# Side-chain replacements in a minibinder against a Flavonifractor BclA C-terminal domain-containing protein

The target is a BclA C-terminal domain-containing protein from Flavonifractor.

Target sequence: MVVFPDVTDPTGQITQASPTVIALEPGYYLISYKVSAVFRQANYMQVTPSYNGTTHLETGIYFAVSTAGGSAAGSSFLILRAPAATTFTLTYSGSGDAVDGEINLTILKLRRAL

Starting binder sequence: SERIILAAIAEGLRNQQQVVNRARRTKDPDLKRHLLRQARGMSLNIRLAKEEFPPEEVRHEIRRLEEIDRQVRRLAQ

All structures and effects on binding described here come from a structure prediction model, not from laboratory measurements.

## Round 1: Leu48Trp

Leu48Trp, in the binder's second helix, ranks worse than the starting design, which remains the parent. Leucine rests against target Ile79, and its backbone hydrogen-bonds to target Arg112. Tryptophan keeps both interactions and also reaches target Tyr28. Further contacts form elsewhere, although binder Ile5 leaves target Leu108. The contacts do not readily explain the decline: touching more of the target need not improve a design.

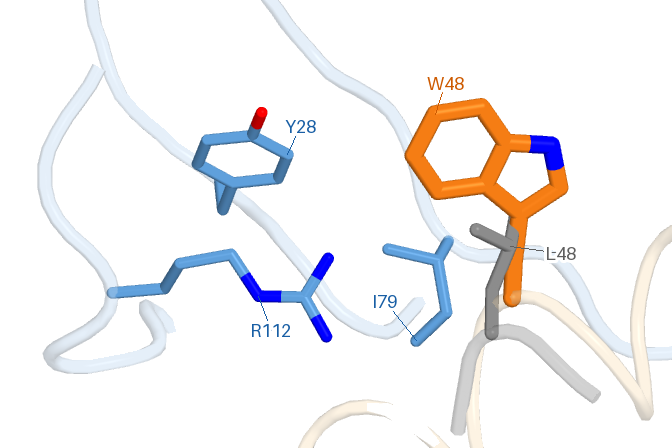
Leu48Trp, with the old side chain in gray, the new one in orange, and target Tyr28, Ile79 and Arg112 in blue. Dashes in these pictures mark polar contacts in a single prediction; the text goes by what most predictions agree on, which may be fewer bonds.

## Round 2: Ala8Arg

In the first helix, Ala8Arg is computed to be unfavorable and is set aside. Alanine lies against the hydrophobic target residues Leu30 and Phe77. Arginine keeps Leu30 and hydrogen-bonds to target Ser32 but gives up Phe77, while binder Ile4 loses target Leu108. A long, charged side chain probably suits this nonpolar patch poorly, even with a hydrogen bond to offer.

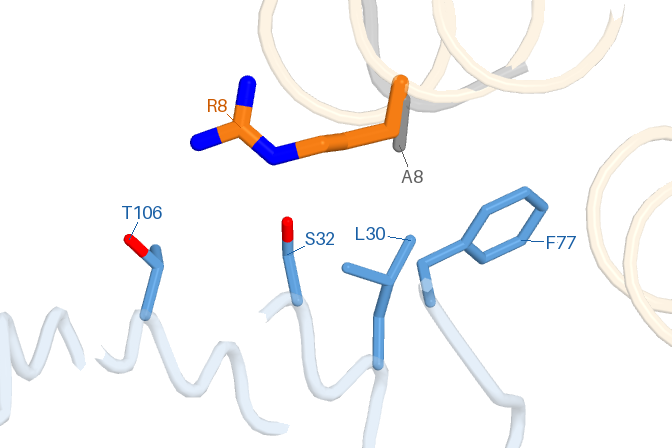
Ala8Arg beside target Leu30, Ser32, Phe77 and Thr106.

## Round 3: Met42Phe

Met42Phe, in the second helix, ranks better, and this variant becomes the parent. Methionine only grazes target Glu58, whereas phenylalanine settles against target Ser76, with no contact changes elsewhere. The ring is broader and less flexible than the methionine chain, so it plausibly fills space over the target strand that was poorly used before.

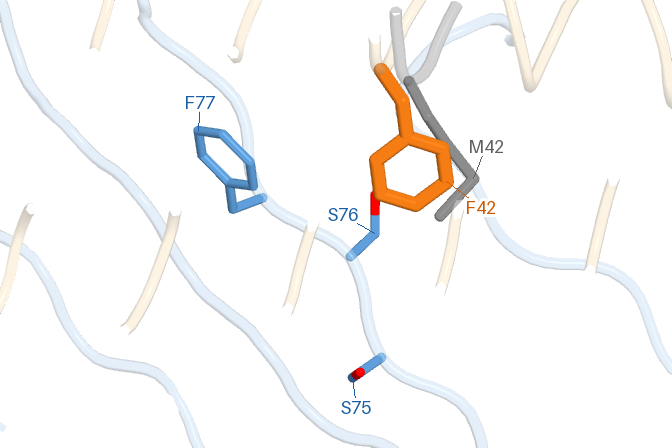
Met42Phe with target Ser75, Ser76 and Phe77.

## Round 4: Ala49Leu

By the score, Ala49Leu in the second helix is far inferior to the parent. Alanine sits against target Phe77 and Ile79; with leucine, the model cannot place the binder reliably. Both side chains are nonpolar, which points to size as the problem. The helix may approach so closely here that only a small group fits. Ala49 stays.

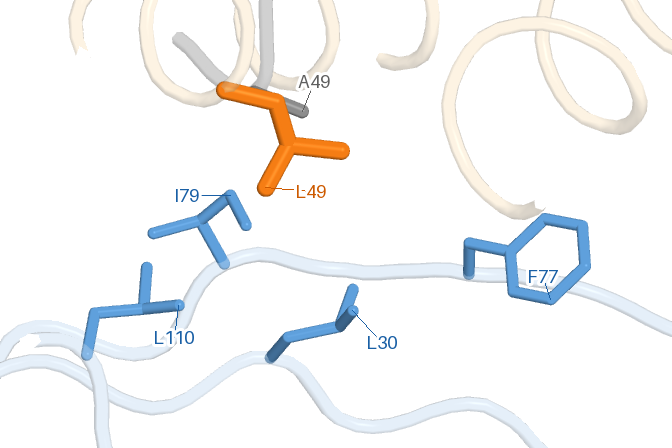
Ala49Leu among target Leu30, Phe77, Ile79 and Leu110.

## Round 5: Leu48Val

Leu48Val ranks far worse than the parent and is dropped. Leucine provides packing against target Ile79 and a backbone hydrogen bond to target Arg112, but the valine variant has no dependable docked arrangement. Valine is shorter and branches next to the backbone, which helices tolerate less well. Since tryptophan also lost ground, leucine's intermediate reach and shape seem to matter.

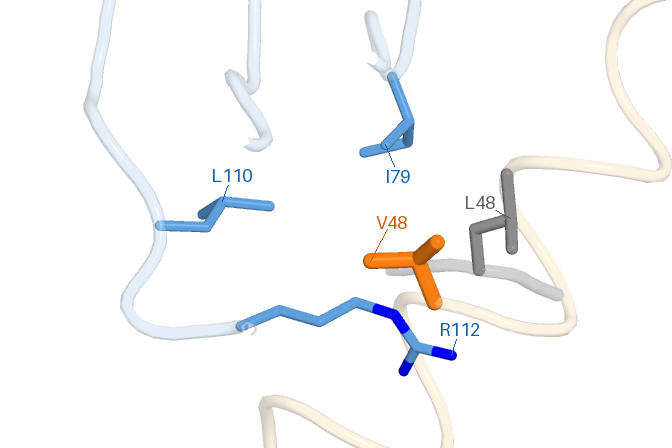
Leu48Val near target Ile79, Leu110 and Arg112.

## Round 6: Glu11Asp

The first-helix replacement Glu11Asp is computed to be strongly unfavorable, so the parent stands. Glutamate hydrogen-bonds to target Ser75, which aspartate hardly reaches. Some contacts appear elsewhere, but binder Ser1 loses target Leu108, binder Ala49 loses target Phe77, and the backbone of binder Leu48 releases target Arg112. The charge is unchanged, suggesting that the missing methylene group matters for reach.

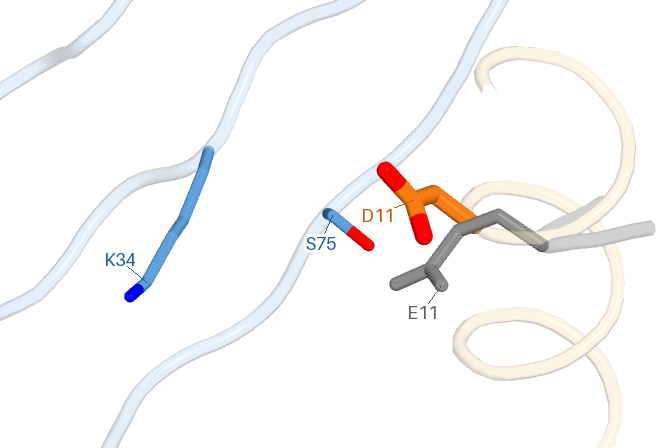
Glu11Asp with target Lys34 and Ser75.

## Round 7: Gly12Trp

With Gly12Trp in the first helix, the design ranks far worse and is not kept. Glycine makes only glancing contact with target Phe77, and the tryptophan variant yields no trustworthy complex. Sparse contact does not always mean spare room: glycine's lack of a side chain may be what lets the helix lie close to the target.

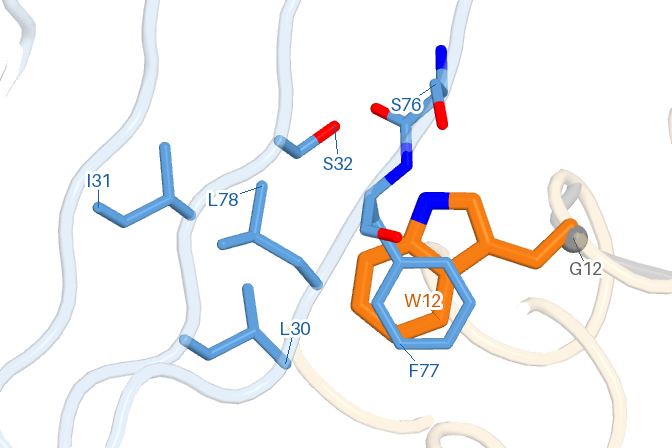
Gly12Trp laid onto the parent's pose, with target residues including Leu30, Ser32, Ser76 and Phe77.

## Round 8: Glu11Ser

Glu11Ser is far inferior by the score, and glutamate is retained. The parent's hydrogen bond to target Ser75 has no counterpart to inspect, because the variant's placement is uncertain. Serine can form hydrogen bonds but, like aspartate, is short and less favorable in a helix than glutamate. Either property could account for both results.

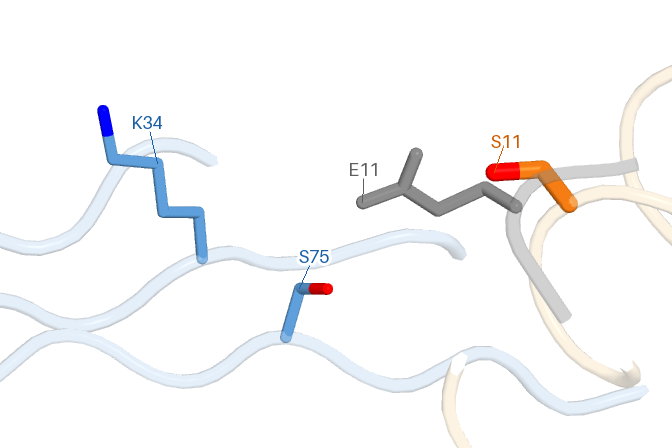
Glu11Ser alongside target Lys34 and Ser75.

## Round 9: Asn45Trp

Asn45Trp, in the second helix, is computed to be highly unfavorable and is discarded. Asparagine lies against target Phe77 and Leu78 and hydrogen-bonds to the backbone of target Ile79. With tryptophan, no convincing binding mode emerges. The bulky ring probably cannot fit the same space or reproduce the small amide's hydrogen-bond geometry.

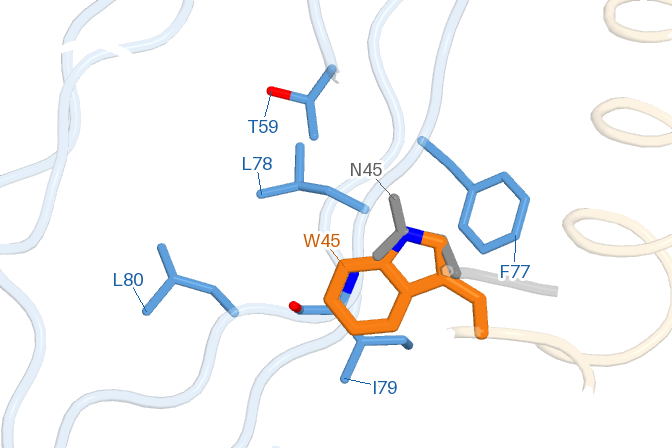
Asn45Trp superimposed on the parent's pose, with target Thr59 and Phe77 through Leu80.

## Round 10: Asn45Ile

Against the parent, Asn45Ile ranks far worse and is not adopted. The model again fails to settle on a complex. Isoleucine is much smaller than tryptophan and might seem suited to target Phe77 and Leu78, but its side chain cannot hydrogen-bond to the backbone of target Ile79. Covering a polar backbone group without supplying a partner is generally costly, and that may apply here.

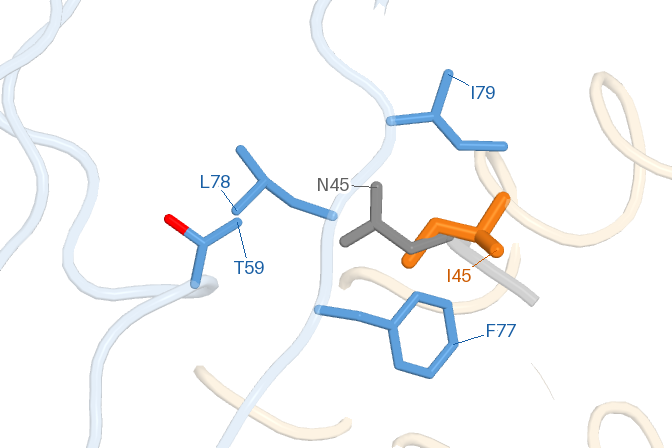
Asn45Ile with target Thr59, Phe77, Leu78 and Ile79.

## Round 11: Gly41Asn

Gly41Asn, in the second helix, is inferior by the score, leaving the parent unchanged. Glycine just brushes target Glu58, and asparagine makes fuller contact with it. Binder Asn45 also gains packing against target Ile79. However, binder Leu31 loses target Tyr62, binder Ala49 loses target Phe77, and binder Leu48 loses its backbone bond to target Arg112. The added side chain may nudge the helix out of register.

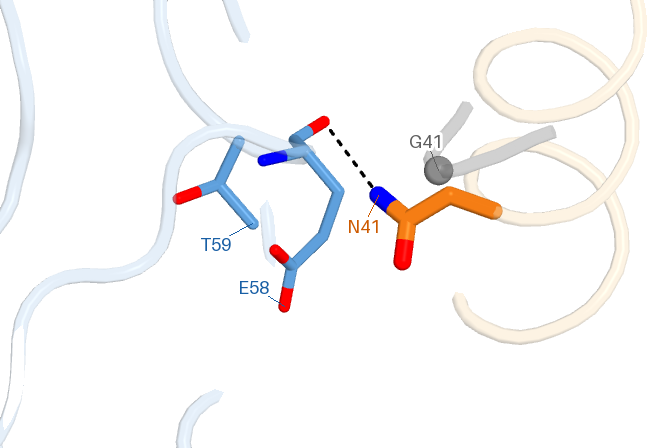
Gly41Asn next to target Glu58 and Thr59.

## Round 12: Gly12Asn

Gly12Asn is computed to be very unfavorable, and glycine stays. Where the parent skims target Phe77, the variant gives no reliable geometry to examine. A modest polar side chain thus fares poorly here, as the large aromatic one did. That supports the idea that space at this position is tight.

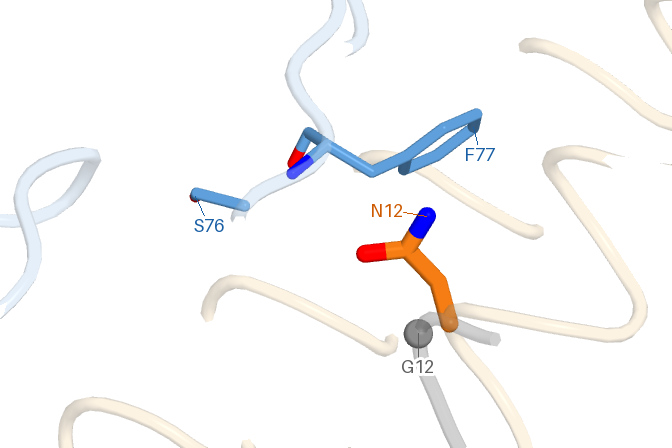
Gly12Asn beside target Ser76 and Phe77.

## Round 13: Ser1Phe

At the binder's N-terminal loop, Ser1Phe ranks far worse and is rejected. Serine touches target Leu108, and phenylalanine would seem a reasonable partner for that leucine, yet the model cannot position the variant with confidence. The ring may be too bulky, but the contacts do not explain so large an effect at a chain end.

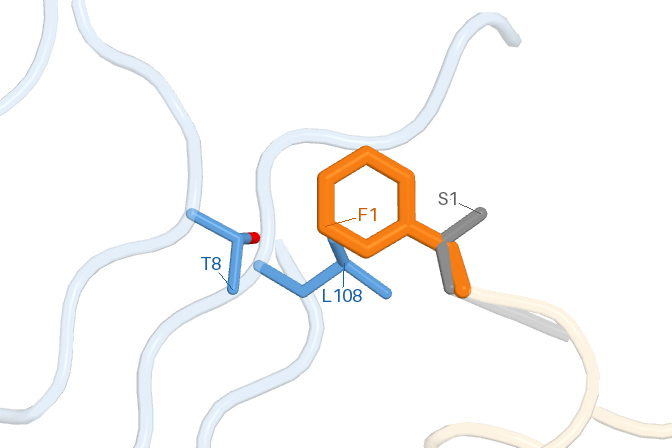
Ser1Phe overlaid on the parent's pose, with target Thr8 and Leu108.

## Round 14: His34Glu

His34Glu, in the second helix, proves far inferior by the score and is not carried forward. Histidine leans against target Tyr62, while the glutamate variant has no well-defined position on the target. A carboxylate is probably a poor packing partner for the aromatic ring, since it is costly to strip of water.

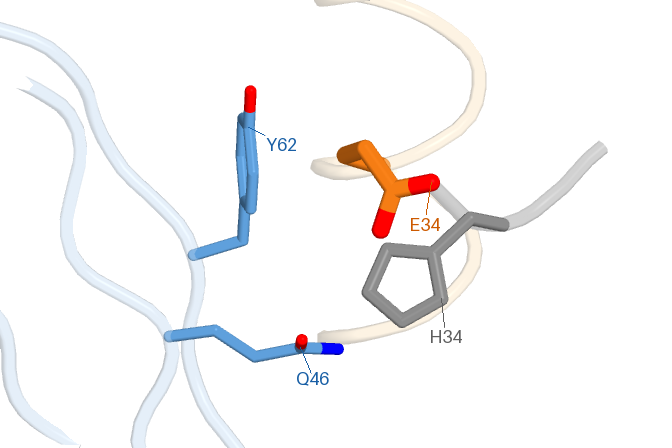
His34Glu with target Gln46 and Tyr62.

## Round 15: Asn45Leu

Asn45Leu is computed to be strongly unfavorable, so asparagine remains. No credible complex is predicted, even though leucine resembles asparagine in size and branching and sits well in helices. Tryptophan, isoleucine and leucine all lack the amide that bonds to the backbone of target Ile79, making its loss the simplest shared explanation.

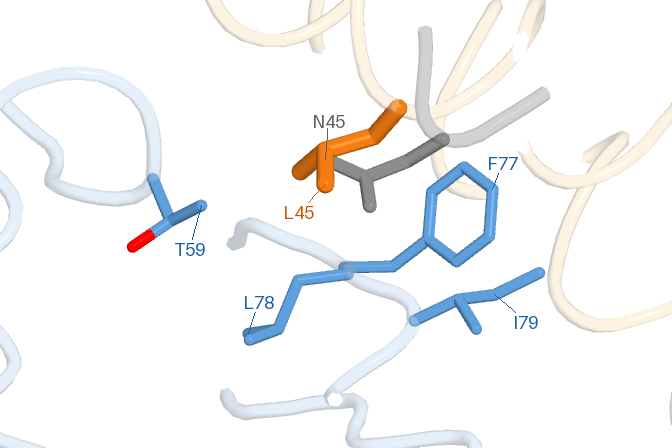
Asn45Leu near target Thr59, Phe77, Leu78 and Ile79.

## Round 16: His34Leu

His34Leu is superior by the score and joins Met42Phe in the parent. Leucine preserves histidine's contact with target Tyr62. About a helical turn away, binder Arg37 gains packing against target Leu57 and a salt bridge to target Glu58, and binder Gln38 gains contact with target Ile61. Taken with the glutamate result, this suggests that a nonpolar side chain suits the tyrosine and helps seat the neighboring stretch of helix.

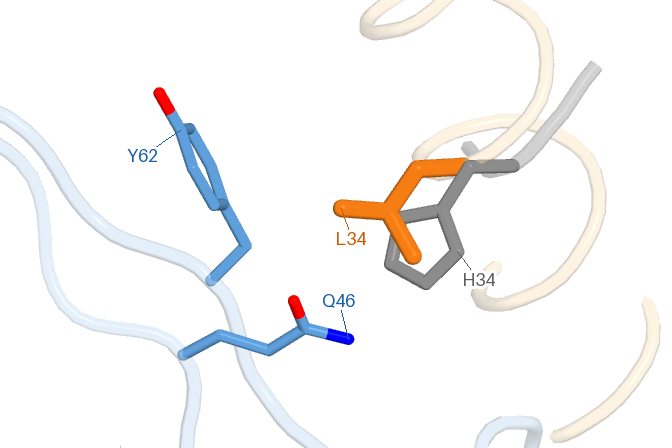
His34Leu beside target Gln46 and Tyr62.

## Round 17: Ala8Thr

Ala8Thr ranks better and is carried into the parent. Threonine retains alanine's contacts with target Leu30 and Phe77, and binder Phe42 now also reaches target Phe77. No new hydrogen bond appears, so the benefit more likely comes from shape than from the hydroxyl. A compact branched residue may fill this patch more snugly than alanine, without forfeiting the phenylalanine contact as arginine did.

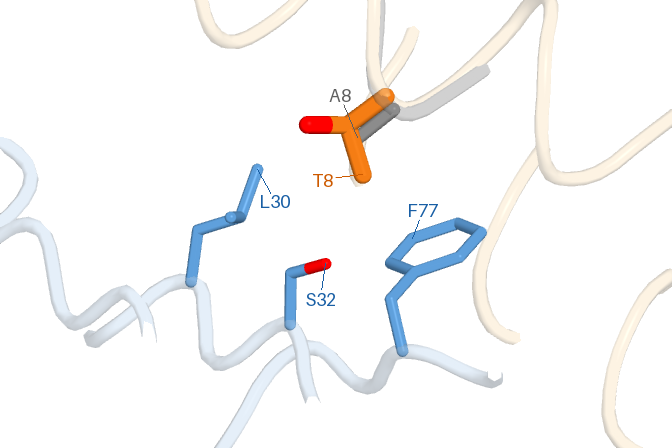
Ala8Thr with target Leu30, Ser32 and Phe77.

## Round 18: Thr8Ile

Thr8Ile ranks about level with the parent, which keeps threonine. Isoleucine holds on to target Leu30 and Phe77 and adds target Ser32. Binder Ile4 gains target Leu108 and binder Glu52 gains target Leu110, but binder Ile5 loses both of those leucines and binder Ser1 loses target Leu108. These exchanges may cancel out. The tie fits the view that the branched shape matters more than the hydroxyl.

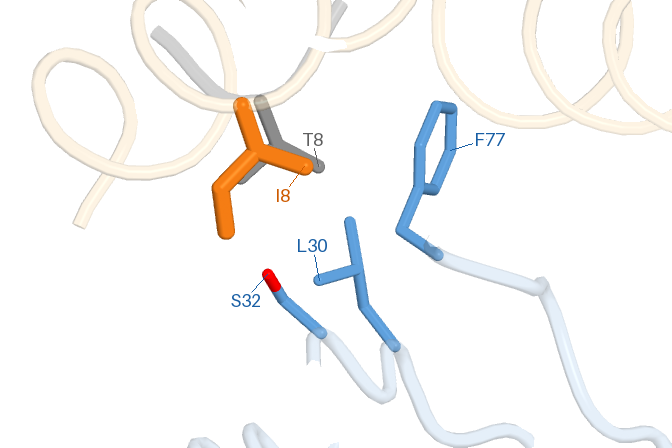
Thr8Ile among target Leu30, Ser32 and Phe77.

## The best design and what the target wants

The best design carries Met42Phe + His34Leu + Ala8Thr. It ranks far better than the starting design, and its interface is predicted with confidence.

Final binder sequence: SERIILATIAEGLRNQQQVVNRARRTKDPDLKRLLLRQARGFSLNIRLAKEEFPPEEVRHEIRRLEEIDRQVRRLAQ

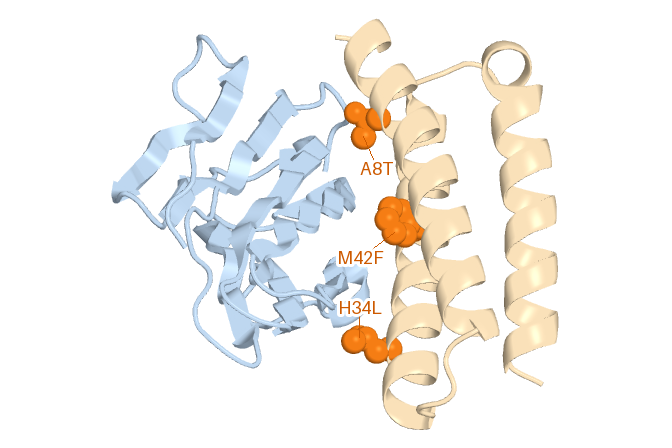
The whole final complex, with the target in pale blue, the binder in pale orange, and the side chains of binder Thr8, Leu34 and Phe42 as orange spheres.

The predictions favor a binder that fits closely over the target strand from Ser75 to Ile79. Target Phe77 is the center of the packing, met by binder Thr8, Phe42, Asn45 and Ile46. The favored side chains are an aromatic ring at binder position 42, threonine or isoleucine at 8, and leucine at 48 against target Ile79. Farther out, leucine is preferred at binder position 34, near target Tyr62, and binder Ile5 covers target Leu30, Leu108 and Leu110.

Polar groups appear to need precise placement. Binder Asn45, bonded to the backbone of target Ile79, ranks far above every alternative tried. Glutamate is favored at binder position 11, although its bond to target Ser75 is not evident in the final complex, so that bond may not be the whole reason. Binder Asn15, Arg22 and Gln38 bond to the target backbone at Ser75, Tyr62 and Gly60, respectively. Salt bridges link binder Arg37 to target Glu58, and binder Glu51 and Glu52 to target Arg112. These latter backbone bonds and salt bridges are modelled but untested by replacement.

The predictions argue against enlarging binder Gly12, Gly41 or Ala49, shortening Glu11, or trading the amide of Asn45 for a hydrophobic group. They also disfavor arginine at binder position 8, glutamate at 34, phenylalanine at 1, and valine or tryptophan at 48. Overall, they favor fuller packing only where there seems to be room, with small residues kept where the helices appear to pass closest and polar partners kept for the target's exposed backbone.